# Substitutions in an antibody Fv against Sigma 54 modulation protein / S30EA ribosomal protein

The target is Sigma 54 modulation protein / S30EA ribosomal protein from Rhodobacterales.

Target sequence: MQIQVNTDNFIHGDERVIEVAKAAVLNDLGHMDERLTRIEVHLKDQNAEKHGPDHILCTIEARPRGMDPMSAHHGAADIQAALKGSAKKLRTRLSSVFEKASAHR

Starting Fv, numbered sequentially along each chain: VH: EVQLVQSGAEVKKPGSSVKVSCKASGGTFSIYSYSWVRQAPGQGLEWMGVIFPLVGSTDYAQKFQGRVTITADESTSTAYMELSSLRSEDTAVYYCARDVIISNQRIEAYWGQGTLVTVSS VL: NFMLTQPHSVSESPGKTVTISCTRSSGSIAIASVQWYQQRPGSAPTTVIYRDNKRPSGVPDRFSGSIDSSSNSASLTISGLKTEDEADYYCQSYEISTGNQVFGGGTKLTVL

Modelled complex:
């Protein structure tokens, strides 16, 4: 499984942010990594001056083997909370899809 | 380089509680998951639960739901497991385990030395 | 939610090959990653296989892991058996919806 972390111009995407993003993704999705080829994480600051406290948006896209990509997003006040919210939503979607695929067999 | 050092052996009476500590060294404490696994004498490994300190999330095995509490203290890099309403069947070695991230994969790679908890009347 | 069933014990002679099975009771074995742990008497477990078939650094290449969807099982294979391989072996996987861990019952390997 490959993990790519992308940030916008308003989020400093240093090694610490990348480490935190990978850790958060793997906490919720790592147990299903054999079923995933790629995960893309997008972190965006939605103009904090205009949008109030939940200005960090995380979008995570996963590419399951032999299936169309899926994504989830979550807005929060900080990067960790945005990452966790998005990763948890994506875990719920992926587990449901994988369970249905296994039952169809 | 990574070490998980657990608190010492304990002898407890039925009905009491035990709180085992697991001090982590090496790396950033909060970005790893810490699991608790026990092993009764002559028996296999039994997963009890996990904490992810970065956001404070926990999950517990259904068998222990309501009796186990897993916590973490980031300032001391220490995870804790508390088991209440102890019975003789809870006599076991209690291990903490930390994952590692290798090639974008999470595995349990580091185990503490274990803590023997004996529950006797 | 599901169980992982291992044989209670296996034995084989030095230099030979042994395979330890790990059968999942419900749901597909392939739905989540499978790990294998070695535990020598009086010691904490150590990881010998992660993510179905990967070896951590320092684990000899005579240890290998595999998945068989038709039997709904994982296998640990140890070739060129050595007396130092005598230990208990556990498979471990996850409940997909929570990520909670499930361990197999363990297998005692005896090297005769």
């Amino acid at each position: 499984m490959q993990i790519q972390v992308n940030t916008d111009n308003f989020i400093h995407g240093d090694e610490r942010v990348i480490e935190v993003a990978k850790a958060a993704v793997l906490n919720d999705l790592g147990h299903m990594d054999e079923r995933l080829t790629r995960i893309e994480v997008h972190l965006k600051d939605q103009n904090a001056e205009k949008h109030g406290p939940d200005h960090i948006l995380c979008t995570i896209e996963a590419r399951p083997r032999g299936m169309d990509p899926m994504s989830a997003h979550h807005g929060a006040a900080d990067i960790q909370a945005a990452l966790k919210g998005s990763a948890k939503k994506l875990r719920t979607r992926l587990s449901s899809v994988f369970e249905k695929a296994s039952a169809h067999r | 380089e990574v070490q998980l050092v657990q608190s010492g052996a304990e002898v407890k009476k039925p009905g009491s509680s035990v709180k085992v500590s697991c001090k982590a060294s090496g790396g950033t404490f909060s970005i790893y998951s810490y699991s608790w696994v026990r092993q009764a004498p002559g028996q296999g490994l039994e997963w009890m639960g996990v904490i992810f300190p970065l956001v404070g999330s926990t999950d517990y095995a259904q068998k222990f739901q309501g009796r186990v509490t897993i916590t973490a203290d980031e300032s001391t890099s220490t995870a804790y497991m508390e088991l209440s309403s102890l019975r003789s069947e809870d006599t076991a070695v209690y291990y903490c385990a930390r994952d590692v991230i290798i090639s974008n994969q999470r595995i349990e790679a580091y185990w503490g030395q274990g803590t023997l908890v004996t529950v006797s009347s | 939610n599901f169980m992982l069933t291992q044989p209670h014990s296996v034995s084989e002679s030095p230099g030979k090959t042994v395979t330890i099975s790990c059968t999942r009771s419900s749901g597909s074995i392939a739905i989540a990653s499978v790990q294998w742990y070695q535990q020598r008497p009086g010691s904490a477990p150590t990881t010998v296989i992660y993510r179905d078939n990967k070896r951590p650094s320092g684990v000899p290449d005579r240890f290998s892991g595999s998945i068989d969807s038709s039997s709904n099982s994982a296998s640990l294979t140890i070739s060129g058996l050595k007396t130092e391989d005598e230990a208990d072996y556990y498979c471990q996987s996850y409940e997909i919806s929570t990520g909670n861990q499930v361990f197999g019952g363990g297998t005692k390997l005896t090297v005769l």

All structures and binding effects described here are computed predictions, not measurements.

## Trial 1: light-chain I31Y and R51W

Light-chain I31Y and R51W are predicted to destabilize the complex severely relative to the starting design, which serves as the reference. Light-chain I31 packs against target F98 and E99, while light-chain R51 forms salt bridges with target D33 and E34. Tryptophan cannot replace those charge pairs, and tyrosine may be too bulky, but the variant yields no reliable pose in which to check either idea.

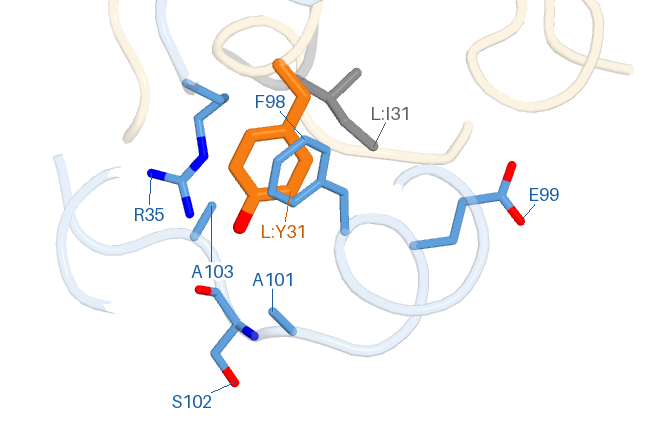
Light-chain I31Y, with the old side chain gray, the new one orange and target residues, including R35, F98 and E99, blue. Throughout, dashed lines are the polar contacts of just the one model drawn; a bond that most other predictions lack is treated as absent in the text.

## Trial 2: heavy-chain S33I and light-chain Y94L

With heavy-chain S33I and light-chain Y94L, predicted binding is much weaker. In the reference, heavy-chain S33 hydrogen-bonds to target N27, and light-chain Y94 rests against target H31. The variant cannot be placed with confidence. Losing either the serine hydroxyl or the aromatic ring could contribute.

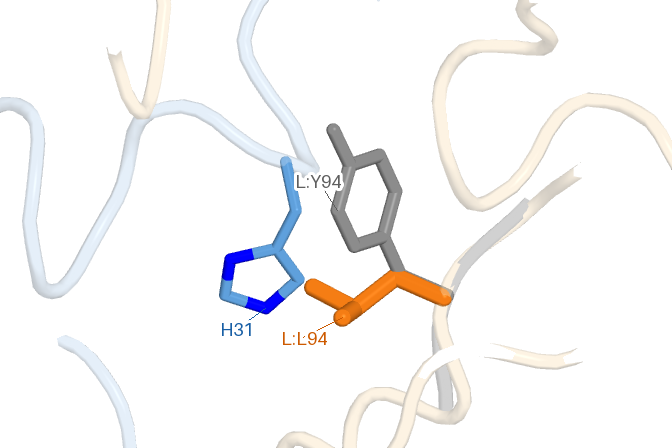
Light-chain Y94L beside target H31, overlaid on the reference pose.

## Trial 3: light-chain S33G and D52E

Light-chain S33G and D52E are predicted to impair binding greatly. Light-chain S33 hydrogen-bonds to target D33 and, backbone to backbone, to target H31. Light-chain D52 lies near the similarly charged target E34. The new pose is uncertain; glycine may loosen the loop, while glutamate retains the potentially repulsive charge.

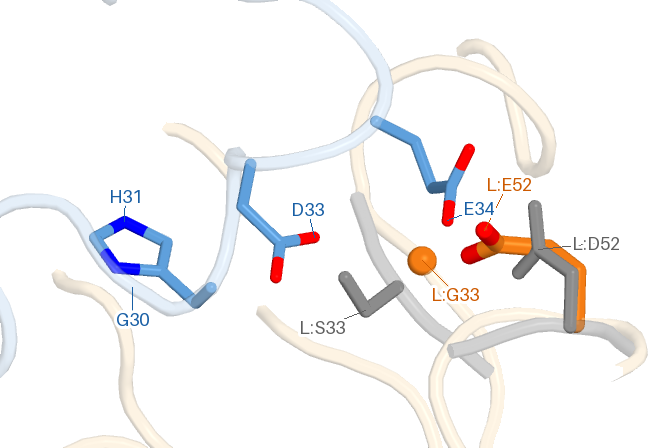
Light-chain S33G and D52E on the reference pose, near target H31, D33 and E34.

## Trial 4: heavy-chain V55W and S57H

Predicted affinity decreases sharply with heavy-chain V55W and S57H in CDR-H2. The tryptophan keeps valine's contacts with target Q80 and K84 and reaches target A24, whereas the histidine finds no stable partner. Elsewhere, heavy-chain S33, F52 and I101 lose contact with target N27, A24 and L26, respectively. The added bulk may disturb the neighboring fit.

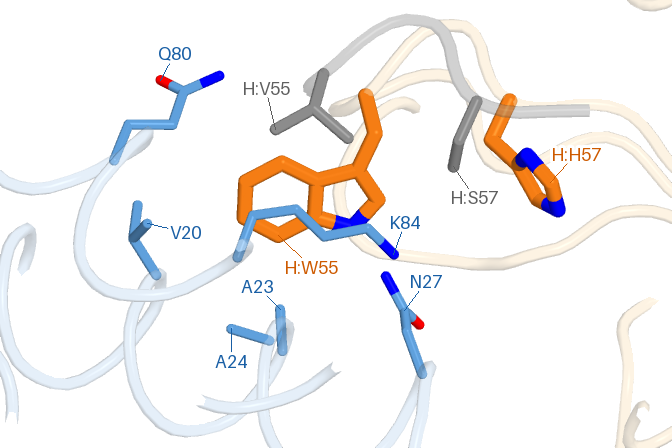
Heavy-chain V55W and S57H near target A24, N27, Q80 and K84.

## Trial 5: heavy-chain I101D and light-chain S97T

The variant carrying heavy-chain I101D and light-chain S97T is predicted to bind worse. Heavy-chain I101 covers target A23 and L26, a nonpolar surface that aspartate does not engage. Light-chain T97 lacks the backbone hydrogen bond that serine makes to target R91. The pose also shifts, and the effects of the two substitutions cannot be separated.

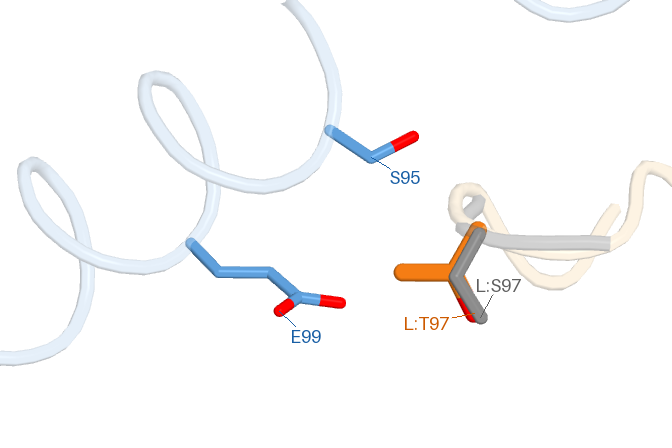
Light-chain S97T beside target S95 and E99.

## Trial 6: heavy-chain S103K and light-chain I96L

Heavy-chain S103K and light-chain I96L are predicted to improve binding, and this variant becomes the reference. In CDR-L3, leucine keeps the backbone hydrogen bond to target H31 and the packing against target M32, S95 and E99, and adds target F98. Light-chain S33 gains a hydrogen bond to the target H31 backbone. Leucine's branching may suit this surface, although the lysine could contribute indirectly, despite having no steady target contact, like the serine it replaces.

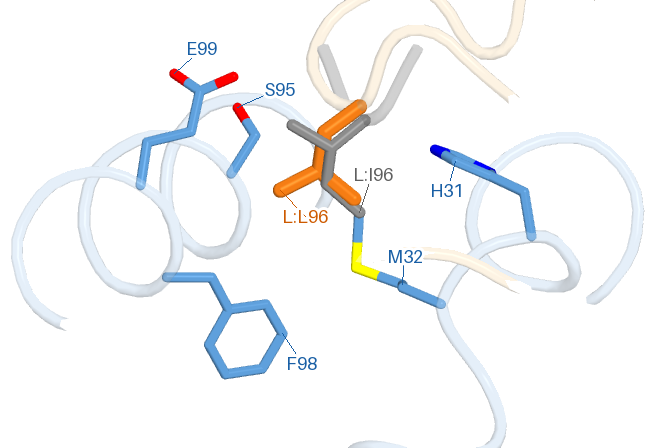
Light-chain I96L among target H31, M32, S95, F98 and E99.

## Trial 7: light-chain A30R and I31L

Predicted affinity increases with light-chain A30R and I31L, and both are carried forward in the reference. The arginine, like the alanine, only grazes target R35. The leucine retains packing against target F98 and E99 but leaves target R35. Light-chain E95 also no longer lies close to target E99. Reduced repulsion may help, but the contacts do not clearly explain the gain.

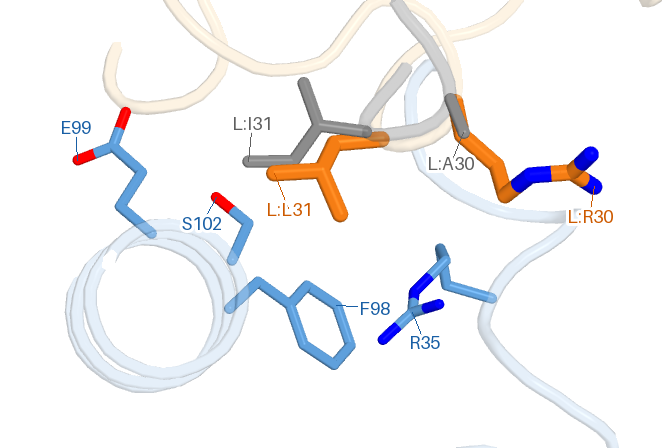
Light-chain A30R and I31L near target R35, F98, E99 and S102.

## Trial 8: heavy-chain I102V and light-chain S33M

Heavy-chain I102V and light-chain S33M are predicted to destabilize the complex. In the reference, heavy-chain I102 lies against target K22, A23 and L26; the shorter valine holds none of them. Methionine keeps the backbone-to-backbone bond with target H31 but exchanges serine's additional hydrogen bond for packing. Either loss could account for the result.

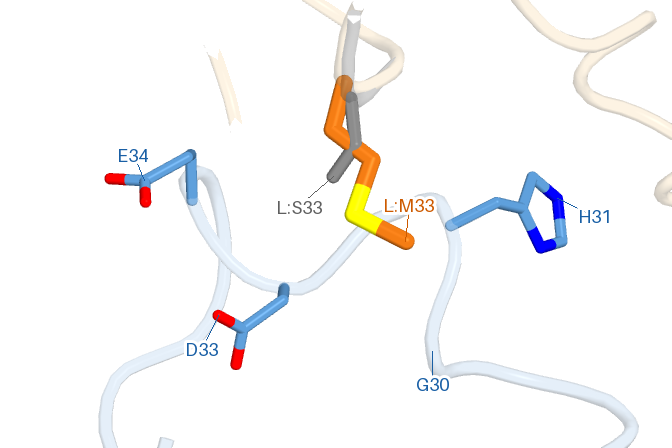
Light-chain S33M beside target G30, H31, D33 and E34.

## Trial 9: light-chain L31I and L96D

Light-chain L31I and L96D make predicted binding far weaker. Both reference leucines touch target F98 and E99, and no dependable pose emerges without them. Isoleucine at light-chain position 31 is accommodated in earlier designs, so a charge near target M32 and F98 is a plausible problem, though it is not tested alone.

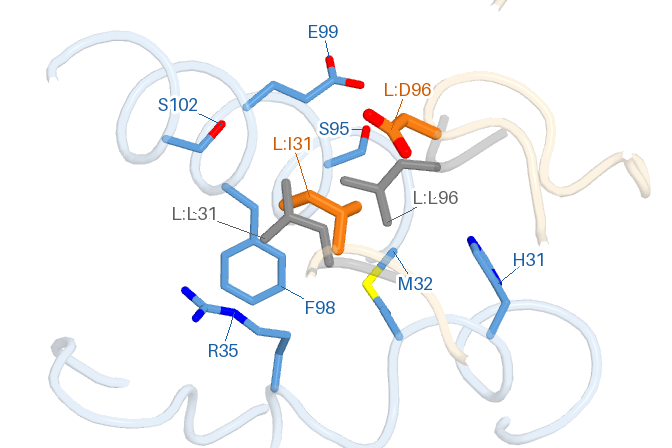
Light-chain L31I and L96D on the reference pose, near target M32, R35, F98 and E99.

## Trial 10: heavy-chain I102R and light-chain L96D

Combining heavy-chain I102R with light-chain L96D is predicted to impair binding severely. The isoleucine packs against target K22, A23 and L26, and the leucine against a patch including target M32 and F98. The new contacts are unresolved. Both substitutions put charges at hydrophobic contact points, where shedding water would probably be costly.

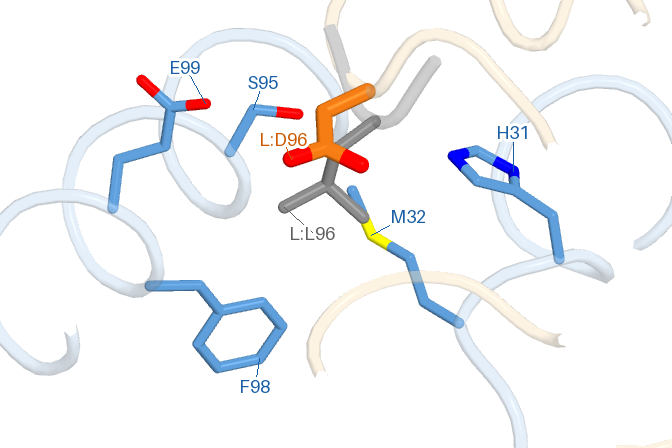
Light-chain L96D with target H31, M32, S95, F98 and E99.

## Trial 11: heavy-chain L54E and S57F

With heavy-chain L54E and S57F, the Fv is predicted to bind much worse. Leucine's packing against target V20 and Q80 gives way to a backbone hydrogen bond with target R16. Phenylalanine, replacing a peripheral serine, spreads across target V20, A23, A24, N27, Q80 and K84. However, the Fv moves, separating heavy-chain I31 from target E19 and A23, and heavy-chain S33 from target N27. The new packing apparently does not compensate.

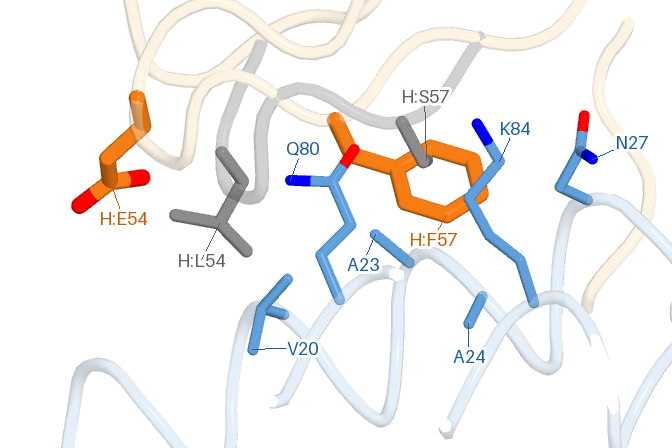
Heavy-chain L54E and S57F near target V20, A24, N27 and Q80, with the reference overlaid on the new pose.

## Trial 12: heavy-chain F52Q and light-chain L31D

Heavy-chain F52Q and light-chain L31D greatly decrease predicted affinity. Glutamine keeps phenylalanine's contact with target N27 but loses target A23 and A24. Aspartate trades packing against target F98 and E99 for a salt bridge to target R35 and a hydrogen bond to target S102, and the pose changes. These polar gains seem insufficient to offset the lost packing.

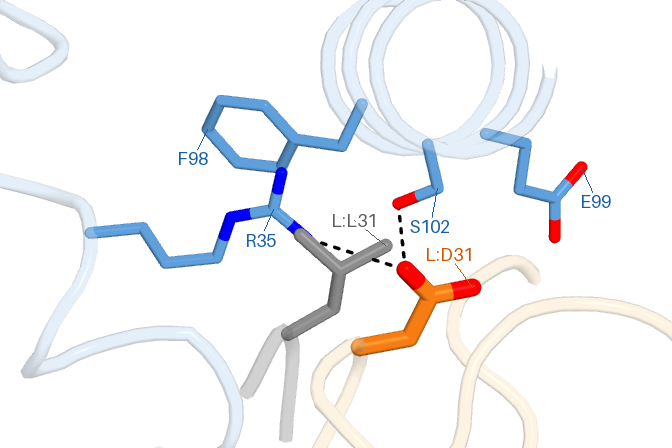
Light-chain L31D among target R35, F98, E99 and S102.

## Trial 13: heavy-chain E108F and light-chain L31S

Heavy-chain E108F and light-chain L31S are predicted to destabilize the complex strongly. Heavy-chain E108 has no persistent target contact, whereas light-chain L31 meets target F98 and E99. The variant's placement is unreliable. Serine may be too small and polar to replace leucine, and phenylalanine could alter CDR-H3 indirectly.

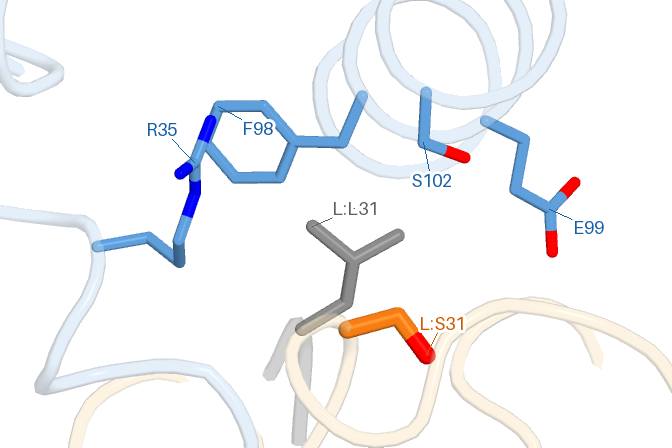
Light-chain L31S on the reference pose, beside target R35, F98, E99 and S102.

## Trial 14: light-chain E95L and S97Y

Predicted binding is weaker with light-chain E95L and S97Y. Light-chain position 95 only brushes target H31 in either form. The tyrosine retains the backbone bond to target R91 and adds packing and hydrogen bonds around target S96 and E99. Meanwhile, light-chain L31 loses target E99, light-chain L96 loses target F98, and light-chain S33 loses a hydrogen bond to target H31. These losses may outweigh the local gains.

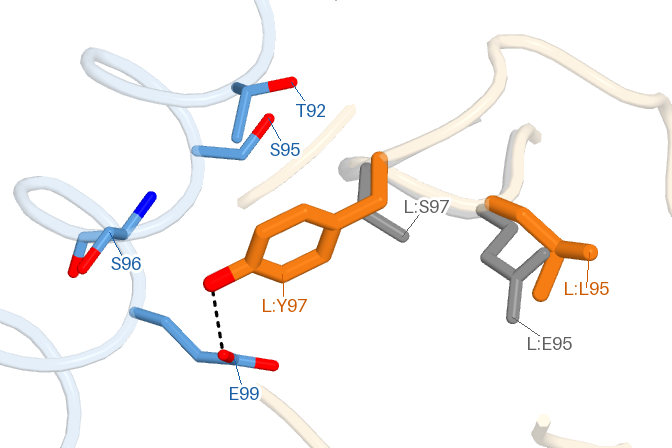
Light-chain E95L and S97Y with target T92, S95, S96 and E99.

## Trial 15: light-chain L31Y and S33Y

The variant with light-chain L31Y and S33Y is predicted to bind far worse. The substitutions replace the leucine against target F98 and E99 and the serine bonded to the target H31 backbone. No well-defined pose results. Crowding of this closely apposed loop is a possible cause, consistent with trial 1.

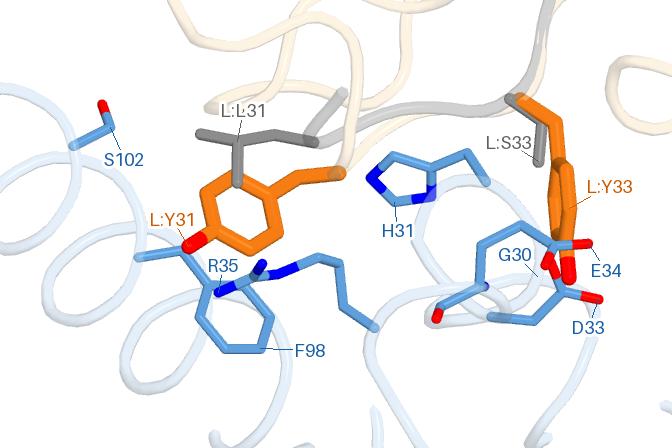
Light-chain L31Y and S33Y on the reference pose, near target H31, D33, R35 and F98.

## Trial 16: heavy-chain F52L and light-chain R30S

Predicted affinity decreases steeply with heavy-chain F52L and light-chain R30S. Like glutamine in trial 12, leucine retains target N27 but loses target A23 and A24, suggesting that hydrophobicity alone cannot replace the ring. Light-chain position 30 stays marginal to target R35, while light-chain D52 approaches the like charge of target E34. Neither substitution's share is established.

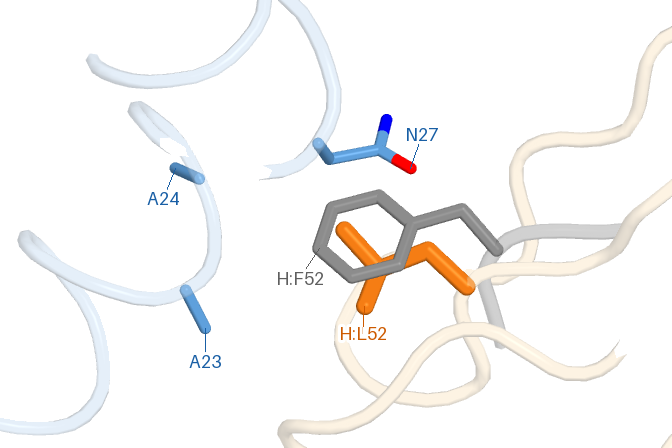
Heavy-chain F52L beside target A23, A24 and N27.

## Final design: heavy-chain S103K and light-chain A30R, I31L and I96L

The best design is the reference established in trial 7, which is predicted to bind far better than the starting Fv and has a confidently modelled interface.

Final sequence: VH: EVQLVQSGAEVKKPGSSVKVSCKASGGTFSIYSYSWVRQAPGQGLEWMGVIFPLVGSTDYAQKFQGRVTITADESTSTAYMELSSLRSEDTAVYYCARDVIIKNQRIEAYWGQGTLVTVSS VL: NFMLTQPHSVSESPGKTVTISCTRSSGSIRLASVQWYQQRPGSAPTTVIYRDNKRPSGVPDRFSGSIDSSSNSASLTISGLKTEDEADYYCQSYELSTGNQVFGGGTKLTVL

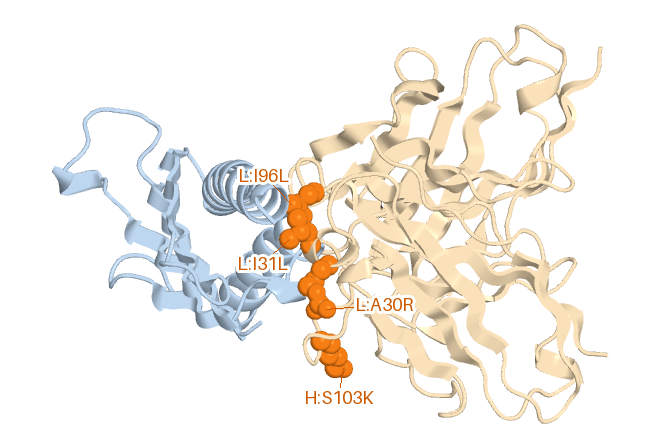
The whole final complex, with the target pale blue, the Fv pale orange and side chains that differ from the start as orange spheres.

## What the predictions favor for this target

Because substitutions are tested in pairs, individual preferences are inferences. Along the target helix spanning E19 to N27, the predictions favor nonpolar packing: an aromatic ring at heavy-chain F52 and aliphatic side chains at heavy-chain I31, V100 and I102. Heavy-chain L54 and V55 extend this surface toward target Q80 and K84, and the small, polar heavy-chain S33 bonds to target N27.

Around target H31, they favor a small hydrogen-bonding residue at light-chain S33 and a ring at light-chain Y94, with positively charged light-chain R51 facing target D33 and E34. Leucines at light-chain positions 31 and 96 suit target F98 and E99, while the backbones of light-chain S97 and T98 hold target R91.

The predictions disfavor charged or smaller side chains at the packing positions, and added bulk at light-chain positions 31, 33 and 97 or heavy-chain positions 55 and 57. Where new contacts come at the expense of the central packing and hydrogen bonds, predicted binding is weaker.